# A minibinder against a DUF2262 domain: strand and helix contacts

The target is a DUF2262 domain-containing protein from Brachyspira hampsonii.

Target sequence: MNIKKTVTDFLIDKQCLELAQEWVITNEQIDENTYKNQSGELITIPIKEEDFFNAIYIDTILIDFDEDETRPDTTLHILFEPDYFKHHSLIIYIDGERNIEYGDIAG

Starting design, 79 residues: MSYLEELLKASGSPNGAGKIVVSEGKALFVDADKGKSEEFDASEEKVKAVMERLLSNIEDPEERERVAAMFEMLIELLQ

Structure prediction before any mutation:
């Protein structure tokens, strides 16, 4: 499984690219379409899908069994570089049947 | 206590047969029932080596299957 592509496609399907743009515009505006995040990285709106894909990385993987399950549940904490979400991570869950669910944004 | 152990505690995860946490290129396997943990590099080669050693020391087939499932998921995520 190409996890980065799978996570990216899932997040785009859940409109997280549009959510990222909503967060980015709350940063310092440098130019008409350019914002500077808390780390000083420059982000130009609109965010292209290729840029969104290249920014994603998995910061944390948690694999655990539900008390009554024979297959593990997995939690992924997703971060971005450049950072779109002011040091917040996107949380996704993968169940024992490989279904992916969006959890929340956390920071 | 290691950084990974702190992450597991902060996650609020309940007790269970086993847990794996991975961050910053390091992995921690915790077997809460046996009170044991092991930290290792989160590379595909190291993860496979740890899995093979752990499985060889587990006599209970249900426990072996659960541990195998966790490590197989981790390997898939690292590819």
């Amino acid at each position: 499984m190409n996890i980065k592509k799978t996570v990216t496609d899932f997040l785009i399907d859940k409109q997280c690219l549009e959510l990222a743009q909503e967060w980015v515009i709350t940063n310092e505006q440098i130019d008409e379409n350019t914002y500077k995040n808390q780390s000083g990285e420059l982000i130009t709106i609109p965010i292209k899908e290729e840029d969104f894909f290249n920014a994603i990385y998995i910061d944390t993987i948690l694999i655990d069994f539900d008390e009554d399950e024979t297959r593990p549940d997995t939690t992924l904490h997703i971060l971005f570089e450049p950072d779109y979400f002011k040091h917040h991570s996107l949380i996704i869950y993968i169940d024992g049947e490989r279904n992916i669910e969006y959890g929340d944004i956390a920071g | 206590m290691s950084y990974l152990e702190e992450l597991l505690k902060a996650s609020g995860s309940p007790n269970g047969a086993g847990k794996i946490v991975v961050s910053e290129g390091k992995a921690l396997f915790v077997d809460a029932d046996k009170g044991k943990s092991e930290e290792f590099d989160a590379s595909e080669e190291k993860v496979k080596a740890v899995m093979e050693r752990l499985l060889s020391n587990i006599e209970d087939p249900e426990e072996r299957e659960r541990v195998a499932a966790m490590f197989e998921m981790l390997i898939e995520l690292l590819q």

All structures and binding outcomes here are computed, with no experimental measurement behind them.

The binder's strand 1 pairs with a target strand, I20 and V22 forming backbone hydrogen bonds with target I63 and I61. Alongside it, helix 3 lays M70, M73, L74 and L77 over a hydrophobic patch that includes target I3, I61, I63 and F65, while E76 forms a salt bridge with target R98.

Each candidate is compared with its parent, the best design so far. Residues are the binder's unless marked as the target's.

## The paired strand

Candidate 1, with I20→W, S23→G and R66→N, shows a large loss in predicted affinity. In the parent, I20 and S23 hydrogen-bond to the backbone of target I63 and D59, and R66 rests on target F65. The candidate cannot be placed reliably, so its contacts are unknown. A bulky tryptophan and a flexible glycine could both unsettle the strand.

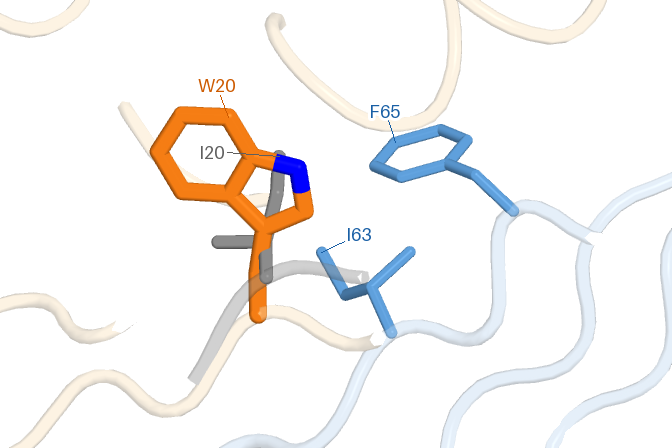
I20→W near target I63 and F65, with the old side chain gray, the new one orange and target residues blue. Throughout, dashed lines are the polar contacts of just the one model drawn; some don't hold up in repeat predictions, and the text doesn't count them.

With I20→M, V21→M and R66→V in place, modelled binding falls. M20 keeps the backbone bond to target I63 and adds side-chain contact, M21 still meets target L62, and V66 still meets target F65. These contacts leave the loss unexplained.

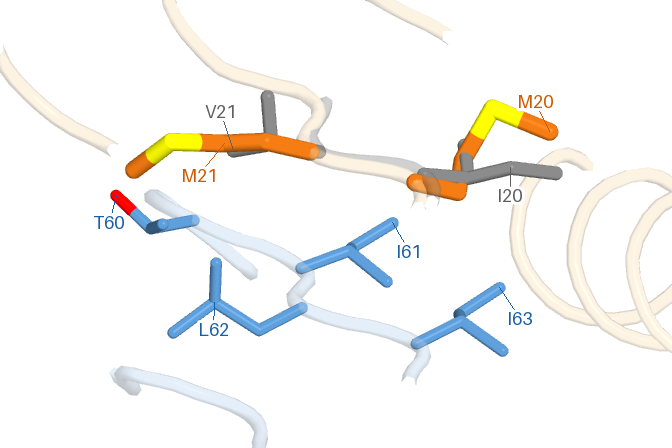
I20→M and V21→M beside target T60, I61, L62 and I63.

## Helix 3 and the hydrophobic patch

What S23→K, L74→M and L77→K do is sharply reduce predicted binding. The model finds no dependable arrangement. In the parent, S23 bonds to target D59, L74 covers target I63, and L77 sits against target I3 and I61, where a lysine's charge would probably be costly to bury.

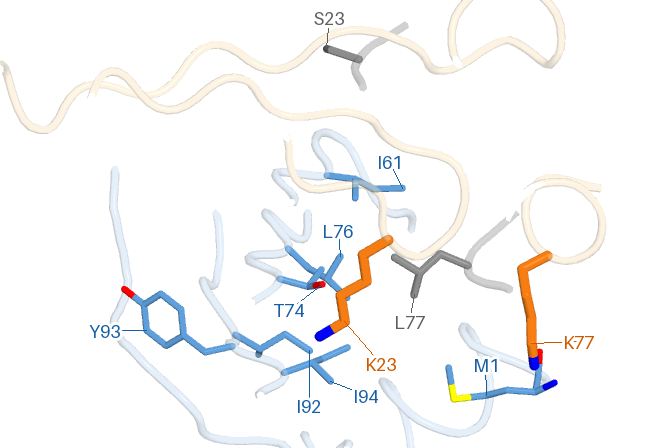
L77→K and S23→K, overlaid on the parent's pose, with target M1, I61, L76 and I94.

Candidate 4, carrying E24→A, R66→L and L74→E, suffers a large drop in computed affinity. How it would sit is unclear. E24 only grazes target D59 and R66 lies on target F65, but the likeliest trouble is a carboxylate replacing the leucine on target I63.

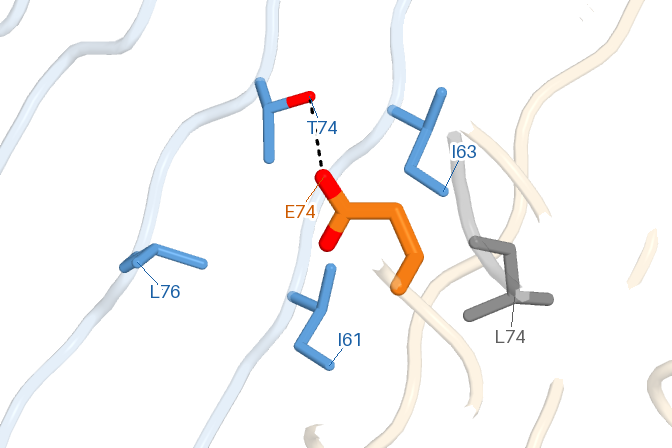
L74→E among target I61, I63, T74 and L76.

With L74→F, E76→D and L77→Y, predicted binding falls steeply. No trustworthy complex emerges. The rings may be too bulky for the leucine sites on target I3, I61 and I63, and the shorter aspartate may not reach target R98.

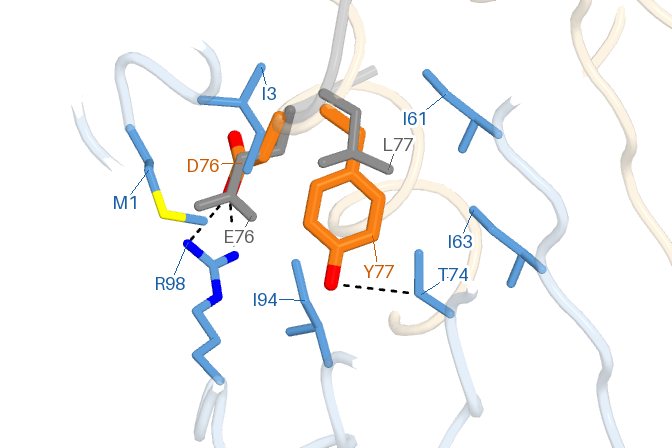
L77→Y and E76→D with target M1, I3, I61, I63 and R98.

The swaps K19→R, S23→T and L77→R greatly reduce expected binding. Again the placement is uncertain. The first two are conservative changes beside target D64 and D59, whereas R77 brings a charge to the nonpolar site at target I3 and I61, making it the main suspect.

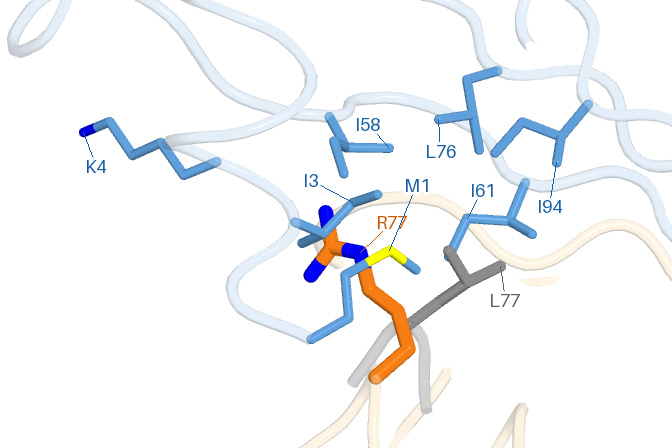
L77→R, overlaid on the parent's pose, near target I3, I58, I61 and L76.

## Both ends of strand 1

Candidate 7, with S11→N, G16→S and S23→H, shows a gain in predicted affinity. In helix 1, N11 settles against target L62, which serine only brushed. In the loop, S16 hydrogen-bonds to target D64, where glycine had no lasting contact. H23 keeps the bond to target D59 and adds one to target T60.

Nearby, S13 gains bonds to target D64 and D66, and N15 pairs with the backbone of target E67, though K19 pulls back from target D64. Small hydrogen-bond donors plausibly suit this acidic stretch, but no swap can be credited alone. This becomes the parent.

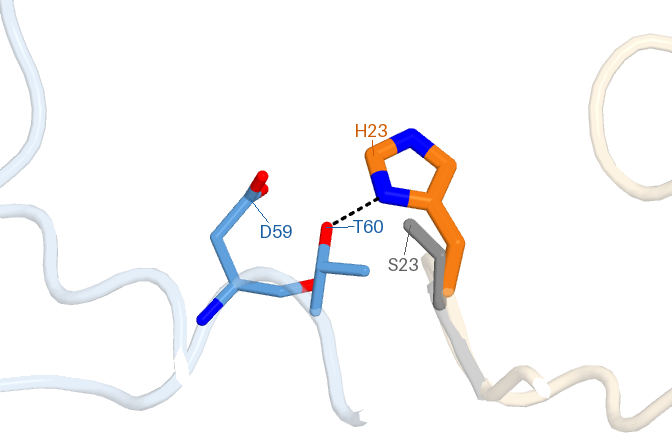
S23→H beside target D59 and T60.

With A17→Y, R66→I and L78→W, modelled binding falls sharply. At the start of strand 1, Y17 touches target F65 and E67 but lacks alanine's backbone bond to the former. I66 stays on target F65, W78 loses a faint contact with target I61, and L77 leaves target L76. The added bulk apparently buys little useful packing.

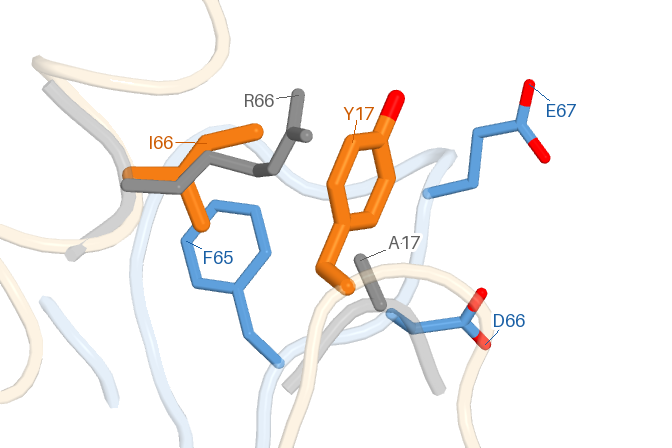
A17→Y and R66→I with target F65, D66 and E67.

What A17→S, E24→Q and M73→F do is reduce predicted binding. S17 gives up the backbone bond to target F65, while Q24 stays marginal at target D59. F73 keeps methionine's contacts with target T74, I94 and R98 but misses target I63, perhaps because a rigid ring adapts less well. N15, A69 and L77 also lose contacts.

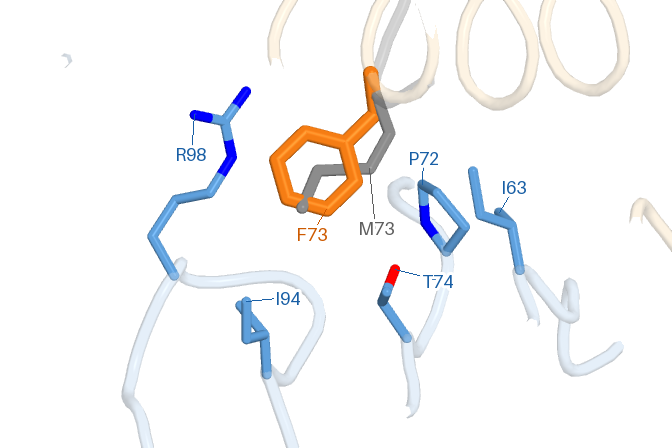
M73→F among target I63, P72, T74, I94 and R98.

## The loop and the end of helix 3

Candidate 10, combining S13→G, L74→M and L77→V, has lower computed affinity. G13 loses serine's bonds to target D64 and D66, and N15 lets go of target E67. M74 only skims target I63, and the shorter V77 holds target I3 and I61 but misses target L76. New packing by I20 and L78 apparently cannot compensate.

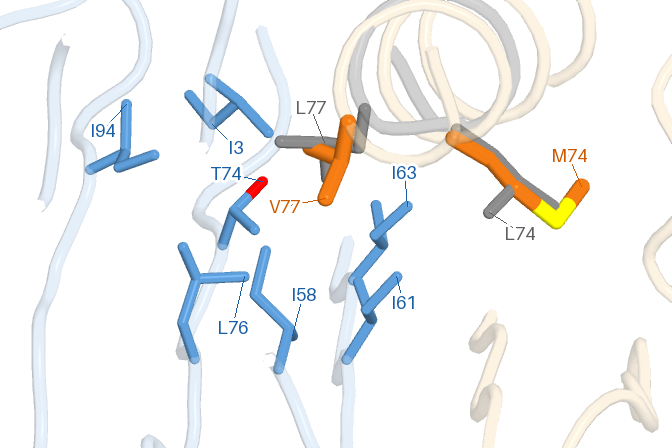
L77→V and L74→M with target I3, I61, I63 and L76.

With N15→Q, L74→R and E76→R, predicted binding drops a long way. The model settles on no credible fit. In the parent, N15 bonds to target E67, L74 covers target I63 and E76 pairs with target R98. The arginines would presumably bury one charge and set another against its like.

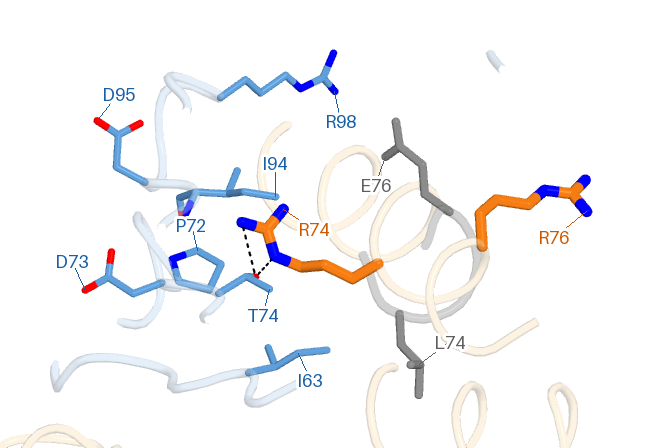
L74→R and E76→R near target I63, T74, D95 and R98.

The effect of I20→V, E76→M and L78→R is a large cut in expected binding. V20 keeps its backbone bond to target I63, and R78 loses a slight touch on target I61. M76 lies against target M1 and R98 but cannot form the salt bridge. S13, N15 and A17 also shed hydrogen bonds, although S16 gains one, so the cause may be spread out.

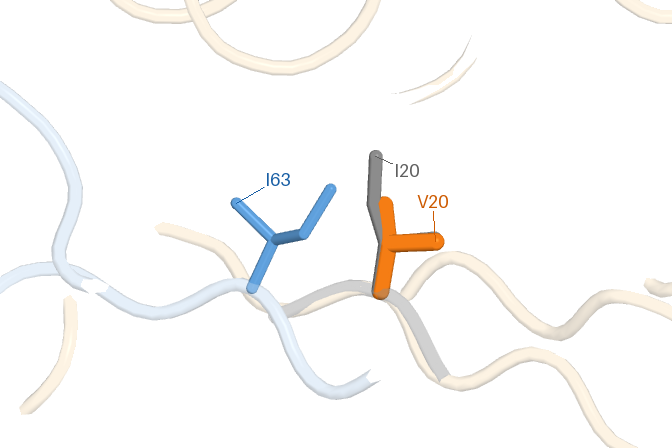
I20→V beside target I63.

## Along the target strand to F65

Candidate 13, with A17→P, V21→H and H23→K, shows essentially no change in predicted affinity. Proline, lacking an amide hydrogen, keeps contact with target F65 but no backbone bond. H21 touches target T60 as well as L62, and K23 trades hydrogen bonds for a salt bridge with target D59. S13 loses its bonds while N15 and R66 gain others. The changes seem to cancel, and the parent stays.

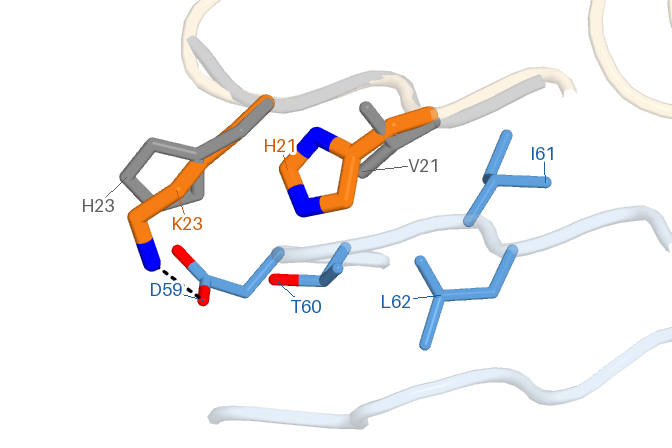
V21→H and H23→K along target D59, T60, I61 and L62.

With G18→F, K19→Q and M70→I, modelled binding rises. F18 keeps glycine's backbone bond to target F65 and adds a ring against that residue. Q19 hydrogen-bonds to target D64, which lysine hardly reached. I70 holds target I63 and F65 but releases target P72.

R66 gains a bond to the backbone of target D66, while N15 loses its bond to target E67 and A69 leaves target P72. Fuller burial of target F65 and the new polar contacts may share the credit. All three swaps pass into the new parent.

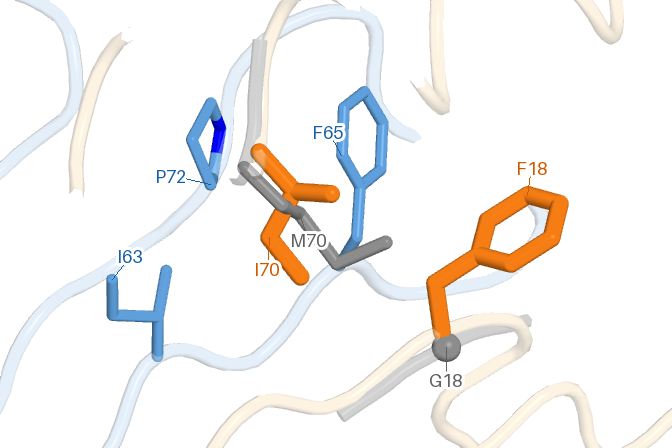
M70→I and G18→F around target I63, F65 and P72.

What Q19→V, R66→K and I70→A do is greatly reduce predicted binding. V19 touches target L62 and D64 but cannot supply glutamine's hydrogen bond. K66 bonds to the backbone of target E69 instead of D66. A70 retains target F65 but no longer reaches target I63, probably leaving a gap in the hydrophobic core.

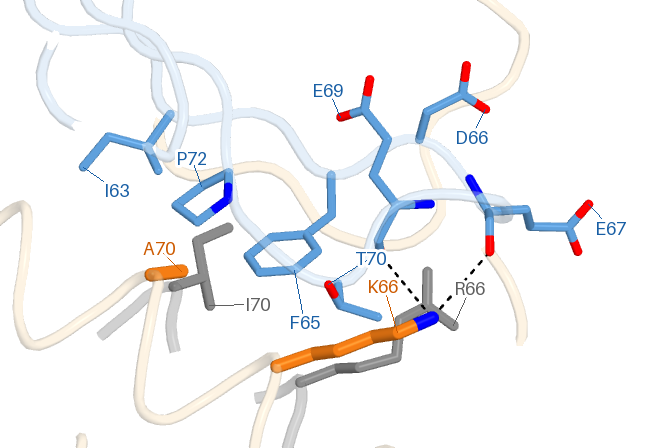
R66→K and I70→A with target I63, F65, D66 and E69.

Candidate 16, carrying L8→M, N11→T and R66→V, shows a loss in computed affinity. In helix 1, M8 loses a slight contact with target L62, and T11 is as marginal as asparagine. V66 stays on target F65 but cannot make arginine's bond to target D66, and L74 slips off target I63. Either loss could contribute.

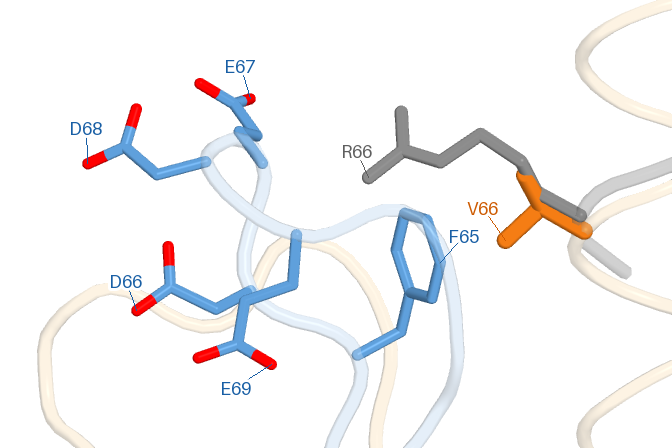
R66→V near target F65, D66, E67 and E69.

## What the target wants

The best design is candidate 14, carrying S11→N, G16→S, G18→F, K19→Q, S23→H and M70→I. It has a confidently modelled interface and is predicted to bind better than the start.

Final sequence: MSYLEELLKANGSPNSAFQIVVHEGKALFVDADKGKSEEFDASEEKVKAVMERLLSNIEDPEERERVAAIFEMLIELLQ

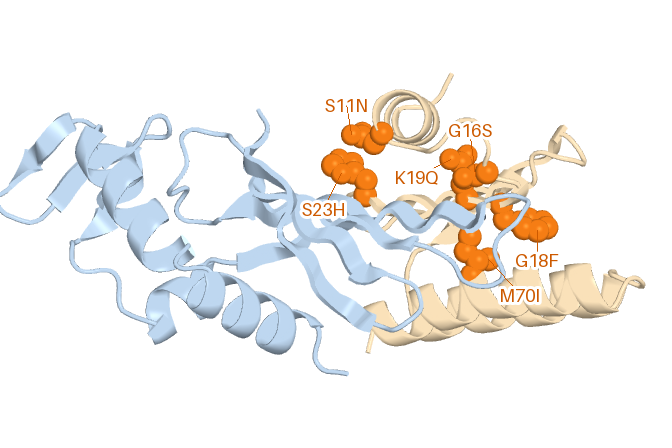
The final complex, with the target pale blue, the binder pale orange and side chains that differ from the start as orange spheres.

The predictions favor backbone pairing from binder positions 17, 18, 20 and 22 to target F65, I63 and I61. Around it, they favor neutral hydrogen-bond donors at 13, 16 and 19 facing target D64, and histidine at 23 for target D59 and T60, where lysine also appears tolerable.

The hydrophobic patch seems best served by phenylalanine at 18, isoleucine at 70, methionine at 73 and leucines at 74 and 77, flanked by R66 at target F65 and D66, and E76 at target R98. Every candidate that replaces R66, L74, E76 or L77 is predicted to bind worse, though always alongside other swaps. Above all, the predictions argue against charges or aromatic rings at 74 and 77, a tiny side chain at 70, and giving up the salt bridge at 76.